# Nanobody design against a Chromatiaceae cupin domain

The starting design is a 115-residue nanobody (VHH) that sits against a largely β-strand surface of the target, a (S)-ureidoglycine aminohydrolase cupin domain-containing protein from Chromatiaceae. All structures and binding effects here are computed, not measured.

Target sequence: MSDLEIRCEHKPSPAKLDVMGVYDWPIWKKEPSTFSWRYDQTETCYVLRGRFRVTPEGGEPQAFGRGDLITFPAGLSCTWEIIEAVEKHYDFA

Starting design: QVQLQESGGGLVQPGGSLRLSCAASGSTSSIWQMGWYRQPPGKQREWVATINDDGEIYYADSVKGRFAISRDNAKNTVYLQMNDLKPEDTAVYYCNAIAEGGQSWGQGTQVTVSS

Structure prediction before any mutation:
């Protein structure tokens, strides 16, 4: 249960983003919508624009937006609600 | 949900070209993005190129100008045209799909650029 926690760092330093190589990761974009998602791999992502909520199965919704560096753990099942069109870099590991 | 099958890998000399194919089957109408990744010997898998359902295309800096991703929607197939190949392009190339519900990976196709 606790191992499936979504972690978020709000507005990490540019140096950290450079060391991680975030800007070398692919970009994903999505218009306002609601969908289910299951993570078979951990995703780390950095949000360039937009607003969305992610609700873990059996958990509480969490809101995210521009400047968030987020880790979605492998094994997580959730519902995404995109409120404003999202653009983010992402990496699956 | 979505199954992916790569083809087109092989052995090629530096400066040569190869075209990889990735055929998608299953719930293909739910695919939002397809792309290519590669895993060089002894290194981590790295992103190469992606193409969105609206046709927007992105490349990793290391392959810009040499590789071209394209899609044939009628065949649910994505291609990677690789030109001016270098020994550092040697890797197992994987196709990836991002679709409603999750992501899918192919089994990979080996590309070897001999020095």
């Amino acid at each position: 249960m606790s191992d499936l926690e979504i972690r978020c760092e709000h507005k990490p330093s540019p140096a950290k983003l450079d060391v991680m190589g975030v800007y070398d990761w692919p970009i994903w974009k999505k218009e306002p919508s609601t969908f289910s998602w299951r993570y078979d791999q951990t995703e780390t992502c950095y949000v360039l624009r937009g607003r969305f909520r992610v609700t873990p199965e059996g958990g509480e919704p969490q809101a995210f937006g521009r400047g968030d560096l987020i880790t979605f753990p492998a094994g997580l099942s959730c519902t995404w609600e995109i409120i404003e069109a999202v653009e983010k870099h992402y990496d699956f590991a | 949900q979505v199954q992916l099958q790569e083809s087109g890998g092989g052995l090629v000399q530096p400066g040569g070209s190869l075209r990889l194919s990735c055929a998608a089957s299953g719930s293909t109408s739910s695919i939002w993005q397809m792309g290519w990744y590669r895993q060089p010997p002894g290194k981590q898998r790295e992103w190469v190129a992606t193409i969105n359902d609206d046709g927007e295309i992105y490349y990793a800096d290391s392959v810009k100008g040499r590789f071209a991703i394209s899609r044939d929607n009628a065949k649910n197939t994505v291609y990677l045209q690789m030109n001016d190949l270098k020994p550092e392009d040697t890797a197992v190339y994987y196709c990836n799909a991002i679709a409603e519900g999750g992501q899918s990976w192919g089994q990979g196709t080996q590309v070897t650029v001999s020095s």

Numbering is sequential along each chain and follows no antibody scheme. In CDR1, W32 lies against target W28, K30, F35 and W37, while Q33 hydrogen-bonds to target Y90 and the I27 backbone. In CDR2, E56 forms a salt bridge with target K29. In CDR3, I98 touches target W37 and F92, and G101 pairs with the backbone of target S36 and R38. Framework W47 rests on target D24, W25 and P26.

Each variant mutates the working design, the best so far, and is compared with it.

## 1. Y58G/G102N

With Y58G/G102N, the nanobody is predicted to bind about as readily as before. Removing the CDR2 ring at 58 gives up its contact with target I27. In CDR3, G102 only grazes target W37 and R38, whereas N102 hydrogen-bonds to target D40. Binder I98 also loses target F92. Gains and losses may cancel, and neither mutation is kept.

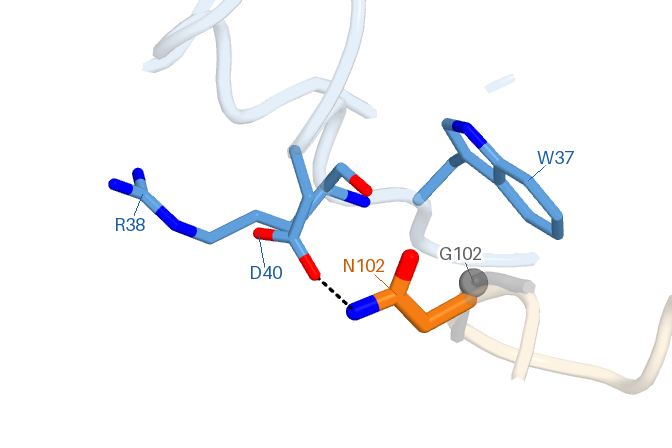
G102N near target W37, R38 and D40, with the old side chain gray, the new one orange and target residues blue. Here and below, any dashes link polar atoms that lie close in one sampled model; the text follows the consensus of the predictions, so the two can differ.

## 2. G101D

The computed effect of G101D is strongly unfavorable. The backbone hydrogen bonds to target S36 and R38 disappear, and the aspartate finds no lasting partner. Glycine probably allows a close approach or backbone shape that aspartate cannot match. A new salt bridge from binder D54 to target K29 does not compensate, so G101 stays.

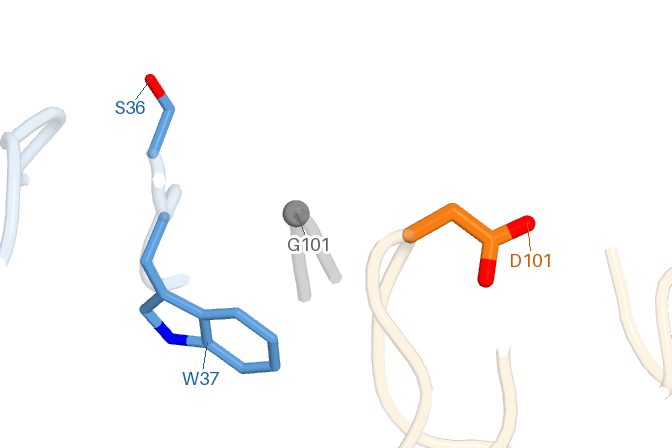
G101D with target S36 and W37.

## 3. I98L/Q103N

For I98L/Q103N, predicted binding is higher. L98 keeps isoleucine's contacts with target W37 and F92 and also reaches W28 and Y90. The shorter N103 retains the hydrogen bond to target Q41 and the contact with F92, and adds W37. CDR3 seems to fit this aromatic patch more fully, though neither mutation can be credited alone. Both enter the working design.

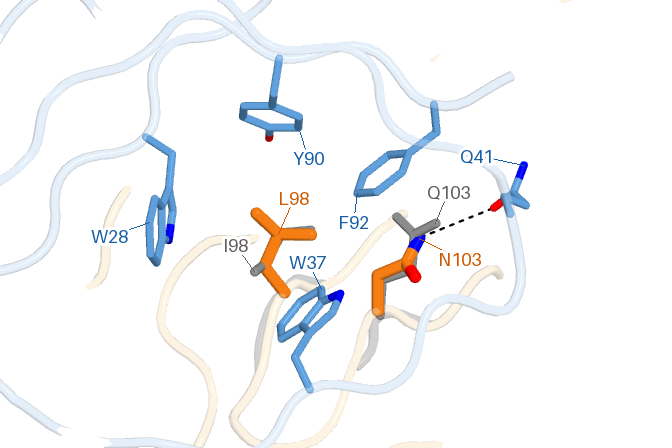
I98L/Q103N with target W28, W37, Q41, Y90 and F92.

## 4. W32N

W32N comes with a large predicted loss of affinity. The CDR1 tryptophan spans target W28, K30, F35 and W37, and with a small polar amide in its place the complex cannot be modelled reliably. This design appears to depend on the ring's broad contact, and W32 stays.

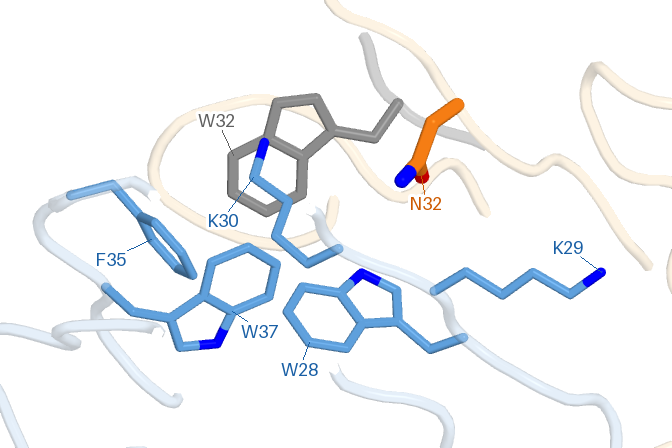
W32N with target W28, K29, K30, F35 and W37.

## 5. D54E

D54E is expected to make the nanobody bind better than the working design. The CDR2 side chain keeps its charge and grows by a methylene, but neither form holds a persistent target contact here, so the contacts do not explain the gain. E54 is carried forward.

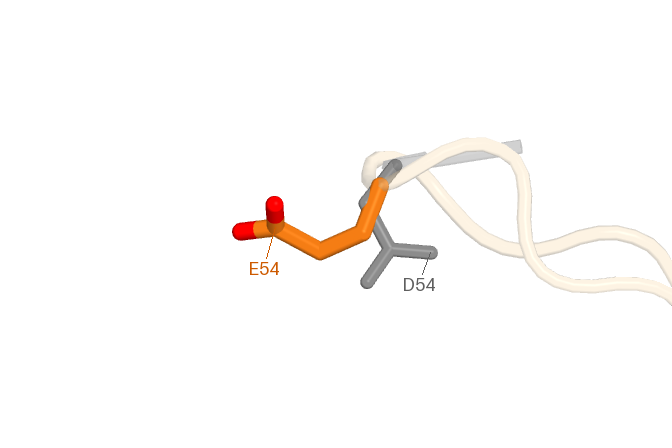
D54E, with no target residue close enough to be drawn.

## 6. W32N/N52D

With W32N/N52D, the modelled nanobody binds far less readily. N32 only brushes target W28, and CDR2 position 52 has no stable partner before or after. Binder L98 loses target W28 and W37, and binder E100 loses target F35. New contacts, including binder Y37 with target F92 and binder T50 with target P26, suggest a shifted fit. The variant is dropped.

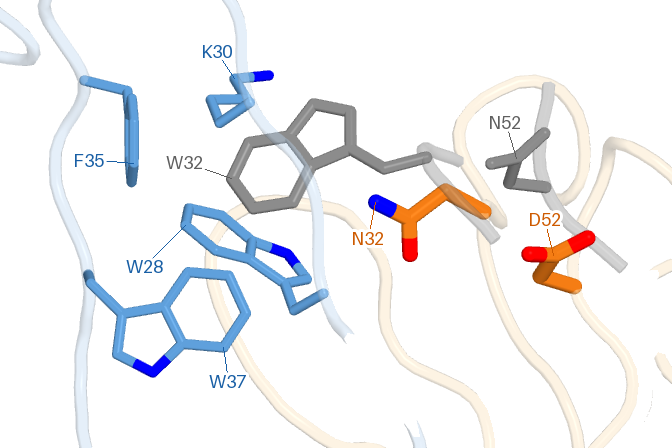
W32N/N52D with target W28, K30, F35 and W37.

## 7. W32N/D53S

The predicted effect of W32N/D53S is strongly unfavorable. N32 lies against target W28 and hydrogen-bonds to it and to the K29 backbone, but tryptophan's contacts with K30, F35 and W37 are gone. Binder N103 also loses target W37. CDR2 position 53 stays out of regular contact as either residue. Neither mutation is kept.

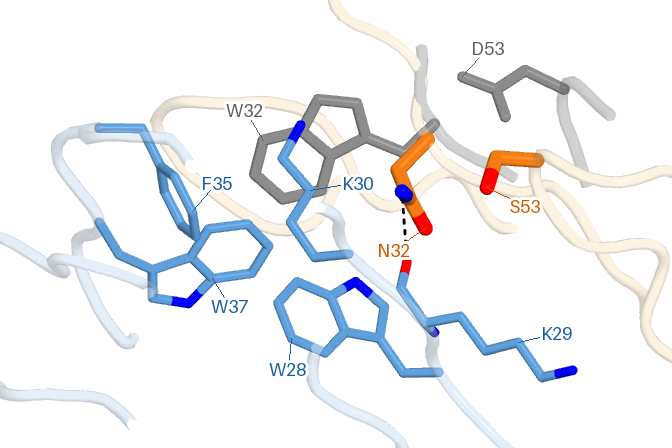
W32N/D53S with target W28, K29, K30, F35 and W37.

## 8. W32N

For W32N alone, now alongside E54, computed binding is much lower. Asparagine again trades the ring's packing for hydrogen bonds to target W28 and the K29 backbone, and binder N103 again loses target W37. This mutation by itself is therefore enough to produce a loss like those in variants 6 and 7. The working design is unchanged.

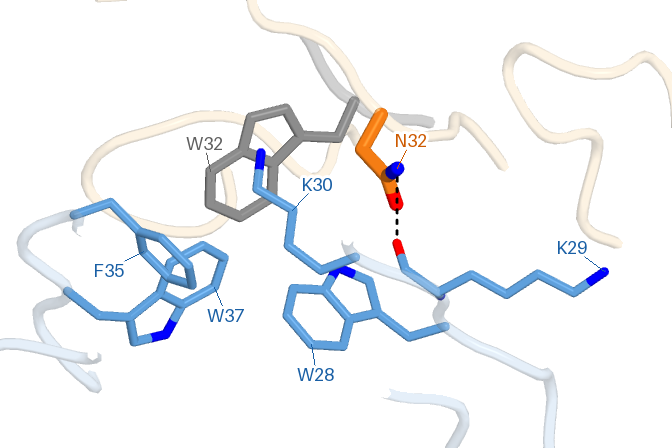
W32N with target W28, K29, K30, F35 and W37.

## 9. E56D

E56D is predicted to leave affinity about where it is. Both acids form the salt bridge from CDR2 to target K29, perhaps because the flexible lysine can adjust to a shorter partner. The working design keeps E56.

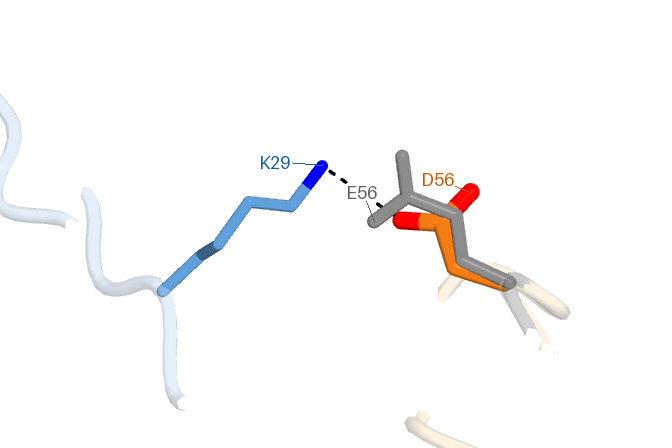
E56D with target K29.

## 10. N103R

N103R is expected to make the binder inferior to the working design. Arginine gains a salt bridge with target D40 and still touches F92, but gives up W37. Nearby, binder L98 loses target W28, Y90 and F92. The long side chain seems to win its charge pair at the expense of CDR3 packing, and N103 stays.

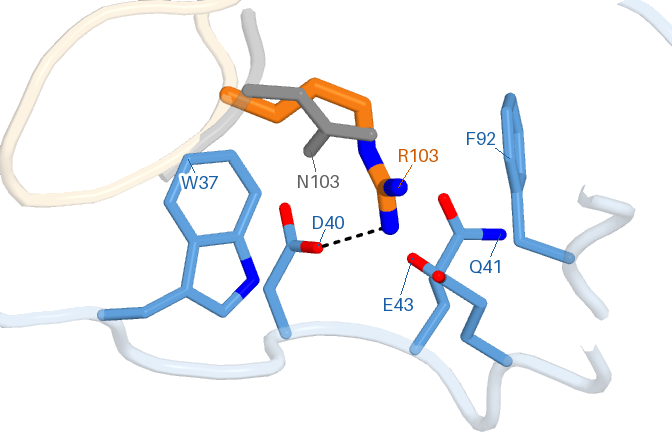
N103R with target W37, D40, Q41, E43 and F92.

## 11. N52D

With N52D, the nanobody is predicted to bind less readily. Neither the amide nor the acid makes a sustained target contact, leaving the loss unexplained. Extra negative charge in an already acidic CDR2 is one possibility. The mutation is discarded.

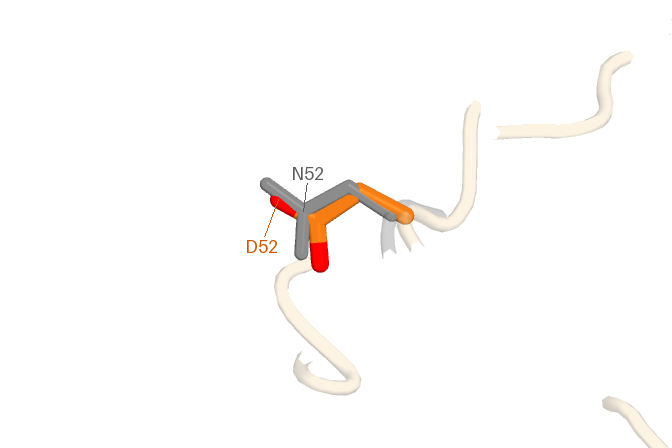
N52D, which has no target residue near enough to show.

## 12. L98M

The computed effect of L98M is favorable. Methionine touches target W37 and Y90 but lacks leucine's contacts with W28 and F92. Around it, binder Y37 meets target F92, binder R45 hydrogen-bonds to target Q41, and binder E100 bonds to the target S36 backbone. The hydrogen bonds from binder Q33 to target I27 and from binder W105 to target Q41 are lost. A flexible, unbranched side chain may let the wider interface settle better. M98 joins the working design.

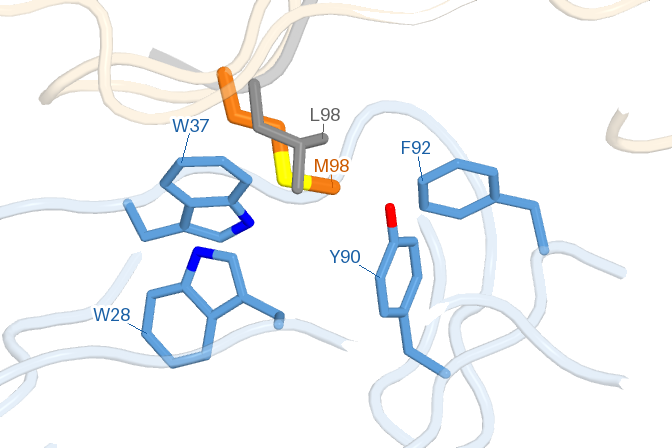
L98M with target W28, W37, Y90 and F92.

## 13. W32Q/G101Y

For W32Q/G101Y, predicted binding is far lower. No dependable bound arrangement emerges. The variant removes both the CDR1 ring and the glycine that pairs with target S36 and R38. Either could be responsible, and neither mutation is kept.

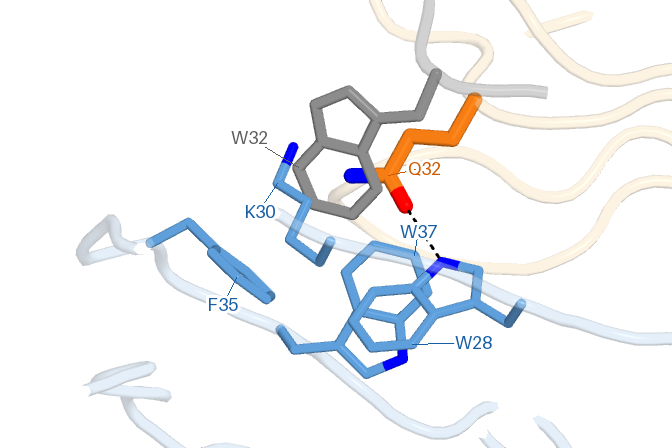
W32Q with target W28, K30, F35 and W37.

## 14. M98E

M98E brings a large computed loss of affinity. Methionine rests against target W37 and Y90, whereas the glutamate variant cannot be placed with confidence. Burying a carboxylate among aromatic rings is probably costly, which fits the acceptance of isoleucine, leucine and methionine here. M98 stays.

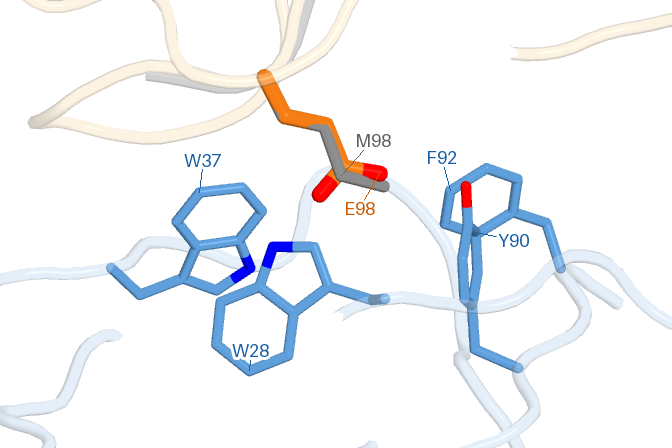
M98E, laid onto the earlier design's pose, with target W28, W37, Y90 and F92.

## 15. W32V

W32V is expected to leave the binder far inferior to the working design. Valine retains only target K30 from the tryptophan's contacts, so a small hydrophobic group seems a poor substitute. Binder Y37 gains a hydrogen bond to target Y90, but binder E100 loses target S36 and binder N103 loses target W37. The variant is set aside.

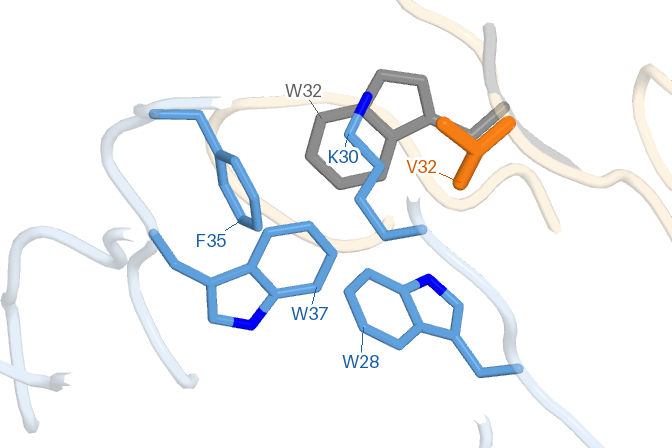
W32V with target W28, K30, F35 and W37.

## 16. W32N/E56D

With W32N/E56D, the nanobody is predicted to bind more readily. N32 replaces the ring's packing with hydrogen bonds to target W28 and the K29 backbone, while D56 preserves the K29 salt bridge. Contacts elsewhere shift as in variant 15.

N32 forms these same bonds in variant 8, which fares badly, and E56D alone is neutral in variant 9, so the contacts do not account for the gain. Both of those variants have L98, however. The benefit may depend on M98, on pairing N32 with D56, or on both. The two mutations are kept.

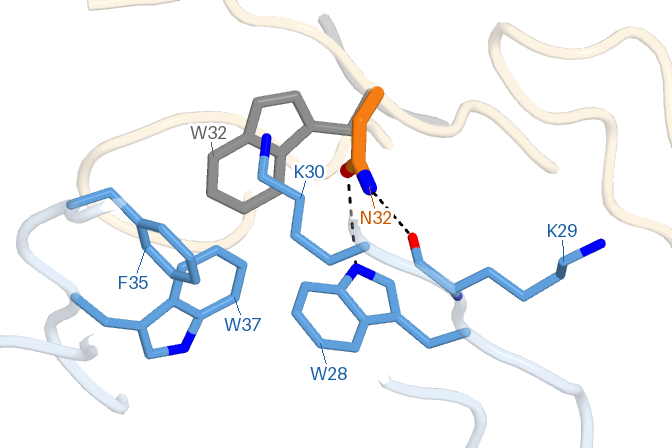
W32N with target W28, K29, K30, F35 and W37.

## Final design

Variant 16 is the best overall. It differs from the start by W32N/D54E/E56D/I98M/Q103N and is predicted to bind far better, with a confidently modelled interface.

Final sequence: QVQLQESGGGLVQPGGSLRLSCAASGSTSSINQMGWYRQPPGKQREWVATINDEGDIYYADSVKGRFAISRDNAKNTVYLQMNDLKPEDTAVYYCNAMAEGGNSWGQGTQVTVSS

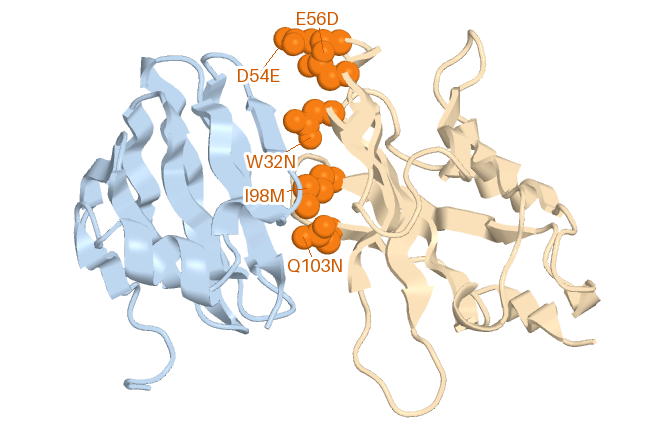
The whole final complex, with the target pale blue, the binder pale orange and side chains that differ from the start as orange spheres.

## What the target wants

The predictions favor a hydrophobic side chain at binder position 98, with methionine the best tried. In the final model it touches target W28, W37, Y90 and F92. Binder Y37, N103 and W105 also cover F92, and binder Q33 and Y37 hydrogen-bond to Y90. Glycine is favored at binder 101, where it pairs with the backbone of target S36 and R38.

Target K29 suits acidic partners. Either acid serves at binder 56, and binder E54 also reaches the lysine in the final model, despite lying near target E31. At binder 32, tryptophan is the more dependable choice, and asparagine is favored only in the design that also carries M98 and D56.

The predictions argue against aspartate at binder 52 or 101, glutamate at 98, arginine at 103, and shrinking W32 on its own.